Target, a bacterial TerB family tellurite resistance protein: MPPLSELGKFKRLAELFVLAMKVNLTITHEQHQMAIYCLTEYGLSEHQAESFLNSGFEKLERGLIRNPELVMQAVADAFRPRDHGYILSQIQAILETQPITEEVQKFFDRCCEYLYHEM

Starting binder, a nanobody: QVQLQESGGGLVQAGGSLRLSCAASGTINSFDYNGWYRQAPGKQREWVAGIWVNGGAVYADFVKGRFTISRDNAKNTVFLQMNSLKPEDTAVYYCNRRVIEGGRLATPWGKGTQVTVSS

Predicted starting complex, target first:
């Protein structure tokens, strides 16, 4: 289980994953399972991961996430640059459980504006 | 540039097994993700399973318990062990590998390998 001081960044990451799942407006079971798996990679239990995703979903439905790029910036700020590449791969995995539409590609391109770095 | 080659498909009776391989050229990043997908005639391509370089694996519900994804990092090769095959598993199976270079989501697909499961 990650330390309490680290939970805030995983809540922000869960918000970003929710945005990725909602790109085509419909959330599938497979997207949800992928997002849970990705969060558990950081030491969260499945229950904690589901709780964080549900919180992010509620924020989105209540209009509390008005600018997706602020979430992308918050994730970029909360995680070290060396972790950004892995986060992009997690986002890709979530997006690729659904058809690759122009909207999916555009969402990924914007994530890269905040998280892609020269190697 | 990464190039991918699927192999290992063929004709098998229901209940049988096949092992698919996806060989890749090029450099492997520590956060690369490989996915297996399939496409039956007249249907959209659907995600089957995925694996990260660290060995973490995730599966679609319709194949969970029957398929196992694995990788050999020394050979830059990803495998899909397919057990208890059913006629509905008949499809062309594709692999891809997300290479985060230039921030693009659309990565090269392999040419696919045909899996045919007879009843």
């Amino acid at each position: 289980m990650p330390p309490l001081s680290e939970l805030g960044k995983f809540k922000r990451l869960a918000e970003l994953f929710v945005l990725a799942m909602k790109v085509n407006l419909t959330i599938t079971h497979e997207q949800h399972q992928m997002a849970i798996y990705c969060l558990t990679e950081y030491g969260l239990s499945e229950h904690q991961a589901e709780s964080f995703l549900n919180s992010g979903f509620e924020k989105l439905e209540r209009g509390l996430i008005r600018n997706p790029e602020l979430v992308m910036q918050a994730v970029a700020d909360a995680f070290r640059p060396r972790d950004h590449g892995y986060i992009l791969s997690q986002i890709q995995a979530i997006l690729e459980t659904q058809p690759i539409t122009e909207e999916v590609q555009k969402f990924f391109d914007r994530c890269c504006e905040y998280l892609y770095h020269e190697m | 540039q990464v190039q991918l080659q699927e192999s290992g498909g063929g004709l098998v009776q229901a209940g049988g097994s096949l092992r698919l391989s996806c060989a890749a050229s090029g450099t492997i990043n520590s956060f690369d993700y490989n996915g297996w997908y399939r496409q039956a005639p007249g249907k959209q391509r659907e995600w089957v399973a995925g694996i990260w370089v660290n060995g973490g694996a995730v599966y679609a519900d319709f194949v969970k318990g029957r398929f196992t994804i694995s990788r050999d990092n020394a050979k830059n090769t990803v495998f899909l062990q397919m057990n208890s095959l059913k006629p509905e598993d008949t499809a062309v199976y594709y692999c891809n590998r997300r290479v985060i270079e230039g921030g693009r989501l659309a990565t090269p697909w392999g040419k696919g390998t045909q899996v045919t499961v007879s009843s």

The site is mostly helical. One target stretch supplies Met34 and Tyr37, and another runs from Tyr86 through Ser89, Gln92 and Ala93 to Glu96. The binder meets these with its three CDR loops and some framework residues, while CDR3 also reaches toward target Phe108 and Tyr116. Residues are numbered sequentially along each chain, not by an antibody scheme. All structures and outcomes here are computed rather than measured, so real binding may differ.

## Trial 1: Position 106

Here's my read on Ala106→His: a predicted loss in affinity. This CDR3 alanine has no steady target contact, and with histidine the complex cannot be modelled with confidence. The contacts offer no explanation, and the starting design stays.

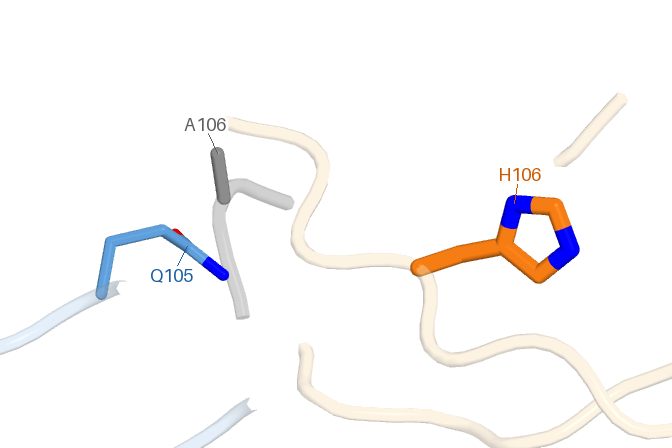
Ala106→His is laid onto the earlier pose near target Gln105, with the old side chain gray, the new one orange and target residues blue. In every panel, a dashed line is a polar contact in that particular model; the description keeps to bonds found in a majority of the models.

## Trial 2: Positions 52 and 102

Trp52→Phe with Gly102→Arg is predicted to favor binding strongly. In CDR2, the tryptophan lies against target Tyr37, Cys38, Tyr86, Gln90 and Ala93 and hydrogen-bonds to Ser89. Phenylalanine gives up that bond and Cys38 but reaches Met34, so the smaller, nonpolar ring may sit better here. Position 102 in CDR3 only grazes target Tyr116, before and after. This trial cannot divide the credit, and both substitutions enter the best design so far.

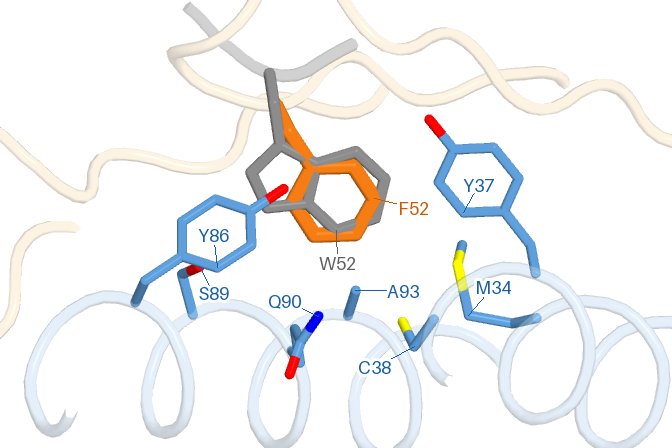
Trp52→Phe is shown among target Met34, Tyr37, Cys38, Tyr86, Ser89, Gln90 and Ala93.

## Trial 3: Positions 98 and 106

My guess from the prediction is that Arg98→Asn with Ala106→Met leaves binding about unchanged. The shorter, neutral asparagine trades arginine's salt bridge with target Glu96 for packing against Gln92. Framework Tyr37 of the binder gains a hydrogen bond to Glu96, which may compensate. Methionine, like alanine, finds no steady partner. The pair is set aside.

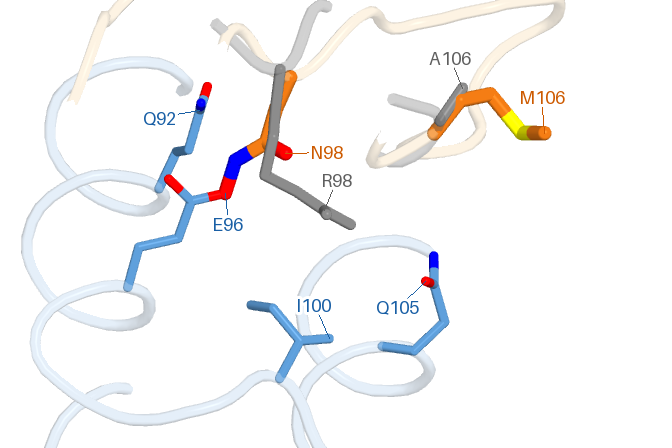
Arg98→Asn and Ala106→Met are shown with target Gln92, Glu96, Ile100 and Gln105.

## Trial 4: Position 52

For Phe52→Tyr, my read is a large predicted loss in affinity. Phenylalanine nestles among target Met34, Tyr37, Tyr86, Gln90 and Ala93, whereas tyrosine yields no reliable pose. The only addition is a hydroxyl, which suggests that the pocket lacks room or a hydrogen-bond partner at the ring's tip. Phe52 stays.

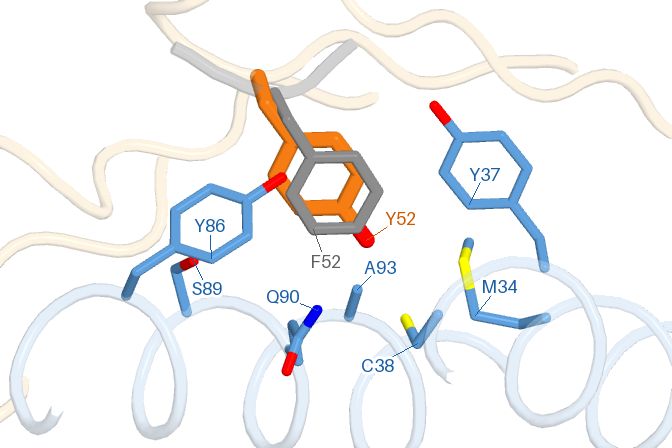
Phe52→Tyr is laid onto the earlier pose, with target Met34, Tyr37, Tyr86 and Ala93 among its neighbors.

## Trial 5: Positions 54, 98 and 106

Together, Asn54→Gly, Arg98→Asn and Ala106→Met are expected to favor binding. Glycine gives up the CDR2 asparagine's hydrogen bonds to target Glu41 and Tyr86. Meanwhile, binder Asp32 settles against Tyr86, and both it and Asn98 hydrogen-bond to target Ser89, with Asn98 also bonding to Gln92. Met106 still has no steady contact.

The substitutions at 98 and 106 were neutral in trial 3, so Gly54 appears to make the difference, at least in their company. Removing its side chain may let the neighboring loops seat better. All three are carried forward.

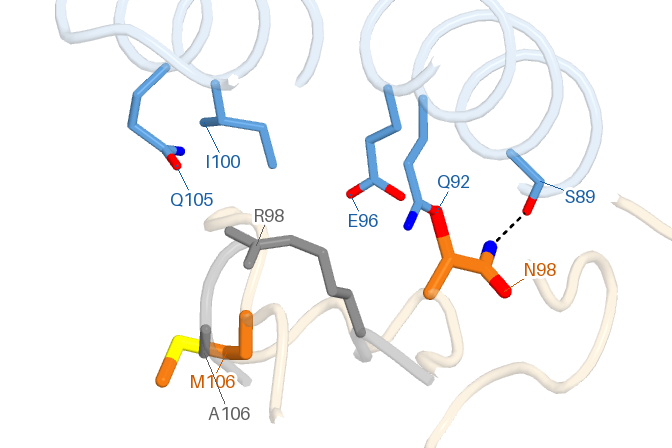
Arg98→Asn and Ala106→Met are shown with target Ser89, Gln92, Glu96, Ile100 and Gln105.

## Trial 6: Position 56

Going by the prediction, Gly56→Leu weakens binding greatly. The CDR2 glycine only brushes target Tyr37, while leucine packs against it and Glu41. However, binder Phe52 loses its hold on that tyrosine, and binder Asp32 loses its bond to target Ser89. The added bulk seems to displace more useful contacts, so Gly56 stays.

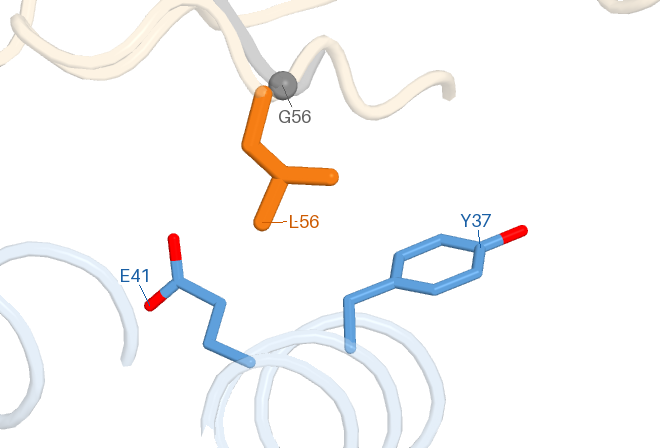
Gly56→Leu is shown beside target Tyr37 and Glu41.

## Trial 7: Positions 30, 54 and 58

My read on Ser30→Glu, Gly54→Asn and Val58→His is a large drop in predicted affinity. Glu30 in CDR1 loses serine's faint contact with target Ser89. His58 keeps valine's partners, target Met34 and Tyr37, but sets a more polar group against them. Asn54 bonds to target Tyr86 again, and binder Asp32 lets go of Tyr86 and Ser89. That mirrors trial 5, although no single substitution can be blamed. None is kept.

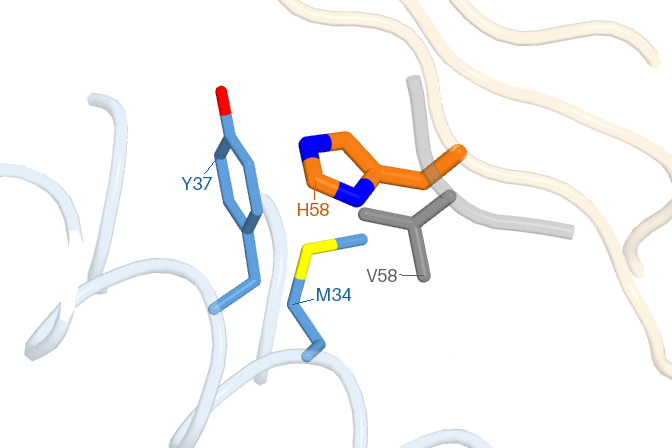
Val58→His is shown against target Met34 and Tyr37.

## Trial 8: Positions 52, 59 and 96

The combination of Phe52→Leu, Tyr59→Lys and Asn96→Val is predicted to disfavor binding strongly. Leucine retains only target Tyr37 and Ala93 from the ring's broad patch. Valine cannot make the hydrogen bond from binder Asn96 to target Glu96, and position 59 merely shifts a glancing contact from target Gln33 to Glu30. Binder Tyr33 and Trp47 also leave target Met34. Thinner packing and the lost bond may both matter, and all three substitutions are dropped.

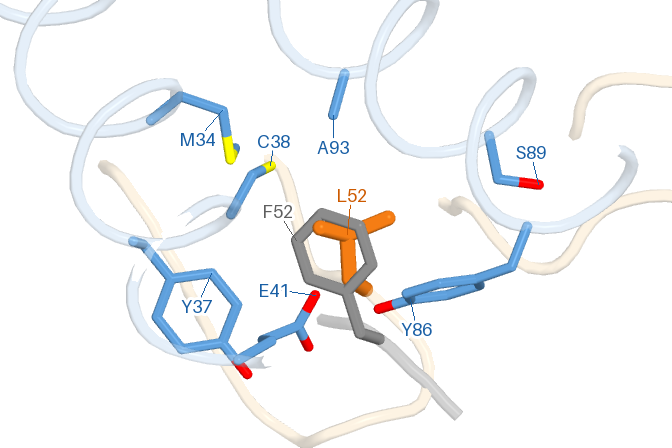
Phe52→Leu is shown with surrounding target residues, including Met34, Tyr37, Tyr86 and Ala93.

## Trial 9: Position 52

My guess, following the model, is that Phe52→Gln weakens binding severely. No dependable pose emerges. A flexible, polar amide is probably a poor replacement for a flat ring against target Met34, Tyr37, Cys38 and Ala93. Phe52 remains.

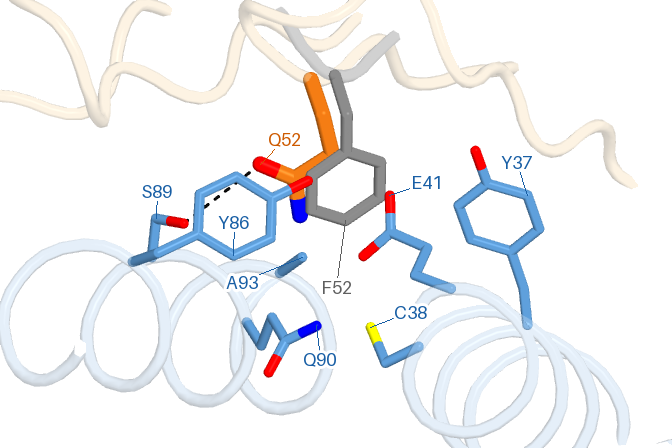
Phe52→Gln is shown near target Tyr37, Cys38, Glu41, Tyr86, Ser89, Gln90 and Ala93.

## Trial 10: Positions 56, 97 and 103

I read Gly56→Thr, Arg97→Asn and Gly103→Ala as a large predicted loss in affinity. Threonine packs against target Tyr37, position 97 still skims Gln92, and position 103 stays in light contact around Asp109. These contacts do not explain the loss. Glycine permits backbone shapes that other residues resist, so replacing it may strain either loop. The best design so far is unchanged.

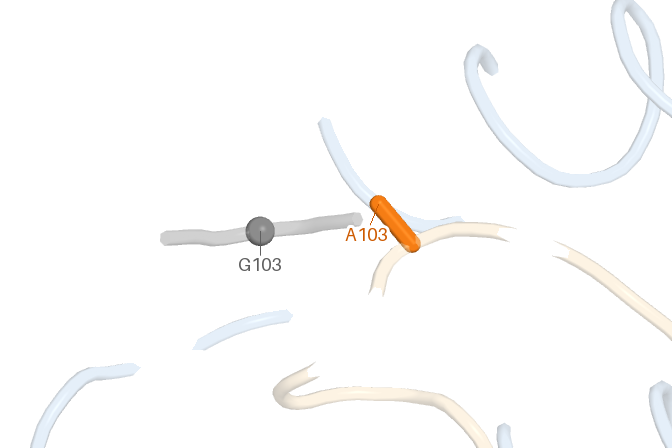
Gly103→Ala is shown with the old binder laid onto the new pose and no target residue close enough to draw.

## Trial 11: Positions 32, 59 and 96

Asp32→Gly, Tyr59→Glu and Asn96→Leu are together expected to disfavor binding strongly. Glycine removes the CDR1 aspartate's packing on target Tyr86 and its hydrogen bond to Ser89. Leucine cannot bond to target Glu96, and Glu59 loses a faint contact with Gln33. Giving up polar anchors on the same target helix is a plausible cause, though their separate costs are unknown. None is carried forward.

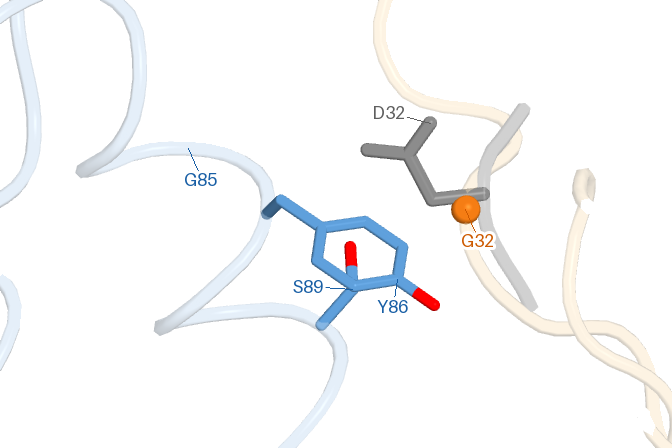
Asp32→Gly is shown beside target Gly85, Tyr86 and Ser89.

## Trial 12: Position 104

My guess from the model is that Arg104→Thr leaves binding essentially unchanged. The CDR3 arginine's salt bridge with target Asp109 disappears, and threonine only brushes that area, while binder Leu105 gains packing on target Gln105. Salt bridges at an interface's edge often add little because water competes for both charges, which may apply here. Arg104 stays.

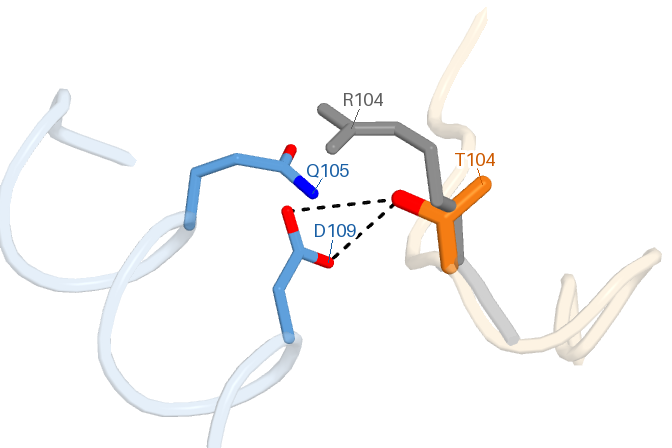
Arg104→Thr is shown with target Gln105 and Asp109.

## Trial 13: Position 107

My read on Thr107→Lys is no real difference in predicted affinity. Threonine sits loosely by target Glu96 and Ile100, and lysine just as loosely by Gln92 and Glu96, forming no salt bridge. The binder's own Ile100 loses contact with target Phe108 at no apparent cost. Thr107 is retained.

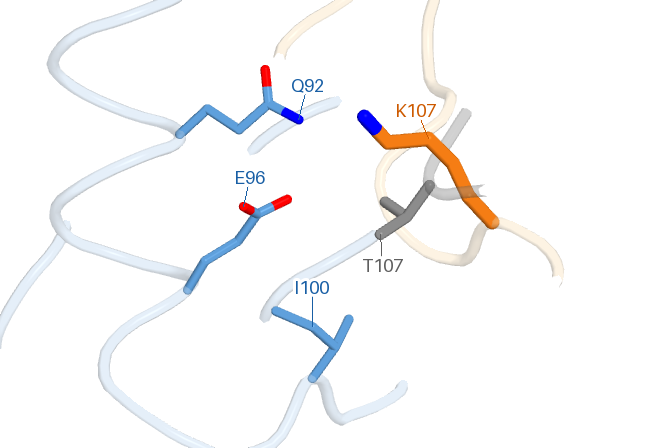
Thr107→Lys is shown with target Gln92, Glu96 and Ile100.

## Trial 14: Position 52

Phe52→Trp is predicted to disfavor binding strongly. Tryptophan keeps phenylalanine's partners and adds a hydrogen bond to target Ser89. Yet binder Asp32 loses target Tyr86 and Ser89 to its neighbor Phe31, and binder Tyr37 loses a bond to target Glu96. The larger ring seems to shift the surrounding interface. This single reversal suggests that Phe52 contributed to the gain in trial 2, and it stays.

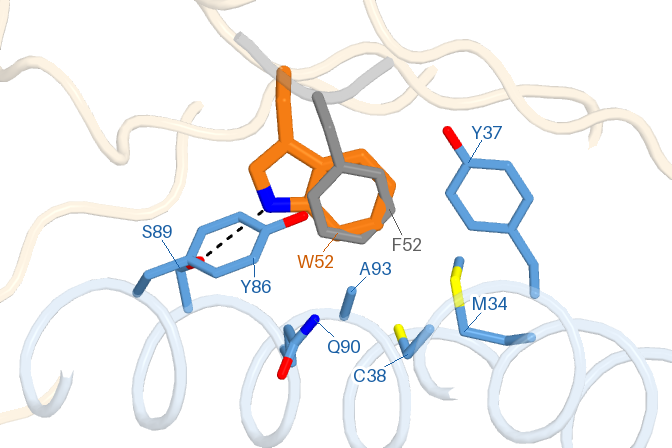
Phe52→Trp is shown among target Met34, Tyr37, Cys38, Tyr86, Ser89, Gln90 and Ala93.

## Trial 15: Positions 33 and 102

On the prediction, my guess is that Tyr33→Leu with Arg102→Lys weakens binding greatly. The CDR1 tyrosine rests on target Met34 and Ala93, while the arginine only grazes Tyr116 and Glu118. The variant has no trustworthy pose. Losing the ring seems the likelier cause, since lysine preserves the charge, but neither substitution is tested alone. Both are discarded.

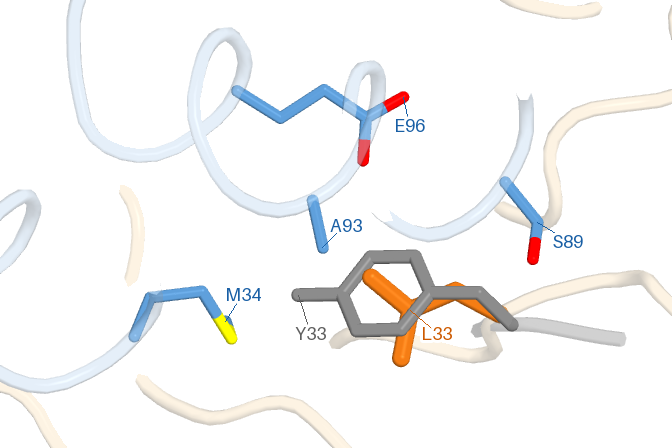
Tyr33→Leu is shown with target Met34, Ser89, Ala93 and Glu96.

## Trial 16: Positions 52, 56 and 103

For Phe52→Met, Gly56→Thr and Gly103→Phe, I read a large predicted loss in affinity. The model cannot place this binder confidently, so there are no new contacts to interpret. The variant removes the ring from the pocket by target Met34 and adds bulk at glycines near target Tyr37 and Asp109. Any of these could be responsible, and none is kept.

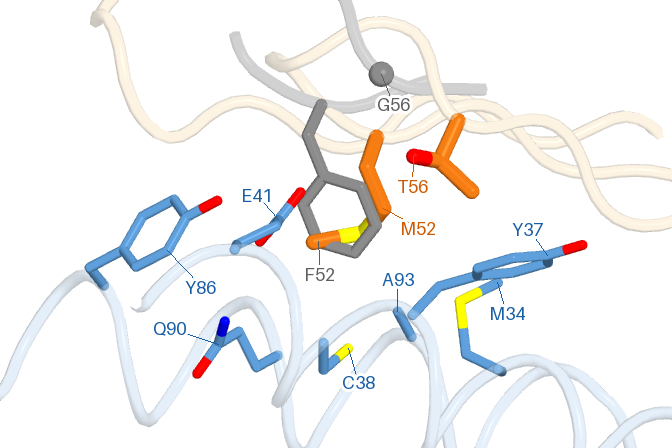
Phe52→Met and Gly56→Thr are shown with target residues including Met34, Tyr37, Glu41 and Tyr86.

## Trial 17: Position 100

Ile100→Gly in the binder's CDR3 is expected to favor binding. Isoleucine packs against target Leu88, Phe108 and Tyr116, whereas glycine hydrogen-bonds to Ser89 through its backbone. Binder Asn98 gains a bond to the Ser89 backbone, and binder Glu101 and Arg102 come to rest on target Tyr116 and Cys112, respectively. Binder Phe52 does lose target Tyr86. Removing the branched side chain seems to let CDR3 lie closer, outweighing the lost packing. Gly100 is carried forward.

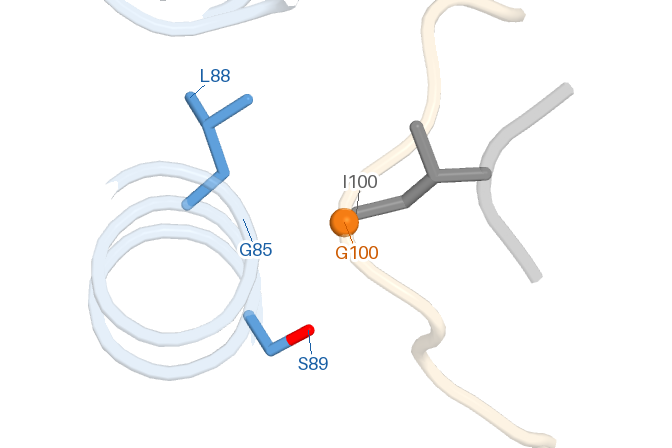
Ile100→Gly is shown near target Gly85, Leu88 and Ser89, with the old binder laid onto the new pose.

## What the target wants

The best design overall: QVQLQESGGGLVQAGGSLRLSCAASGTINSFDYNGWYRQAPGKQREWVAGIFVGGGAVYADFVKGRFTISRDNAKNTVFLQMNSLKPEDTAVYYCNRNVGERGRLMTPWGKGTQVTVSS

It carries Trp52→Phe, Asn54→Gly, Arg98→Asn, Ile100→Gly, Gly102→Arg and Ala106→Met. Its interface is modelled confidently, and it is predicted to bind far better than the starting design.

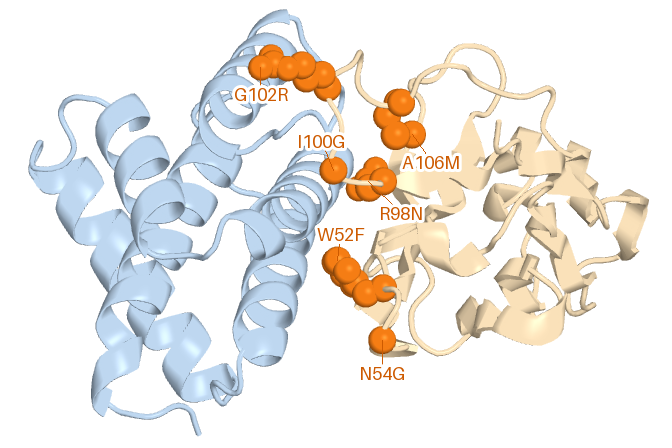
The final complex shows the target in pale blue, the binder in pale orange and side chains that differ from the start as orange spheres.

The predictions favor nonpolar cover over target Met34, Tyr37 and Ala93, supplied by binder Phe52 with Tyr33, Trp47 and Val58. Position 52 appears to need an unadorned phenyl ring. Tryptophan, tyrosine and glutamine each fare far worse alone, as do leucine and methionine in combinations.

Along the helix from target Ser89 to Glu96, they favor hydrogen-bonding groups. Binder Asp32, Asn98 and the Gly100 backbone engage Ser89, Asn98 also holds Gln92, and binder Tyr37 and the Met106 backbone engage Glu96. Both variants with a nonpolar residue in place of binder Asn96 do poorly, though each has other substitutions.

Farther along, binder Leu105 packs against target Leu95, Ile100 and Phe108, and binder Arg102 pairs with target Glu113, although neither contact is tested in isolation. Binder positions 104 and 107 tolerate the substitutions tried.

Finally, the predictions favor glycine at binder positions 54, 56 and 100, and possibly 103. They argue against bulk there, against histidine at 106, and against gaining a local contact at the expense of the packing and hydrogen bonds around it.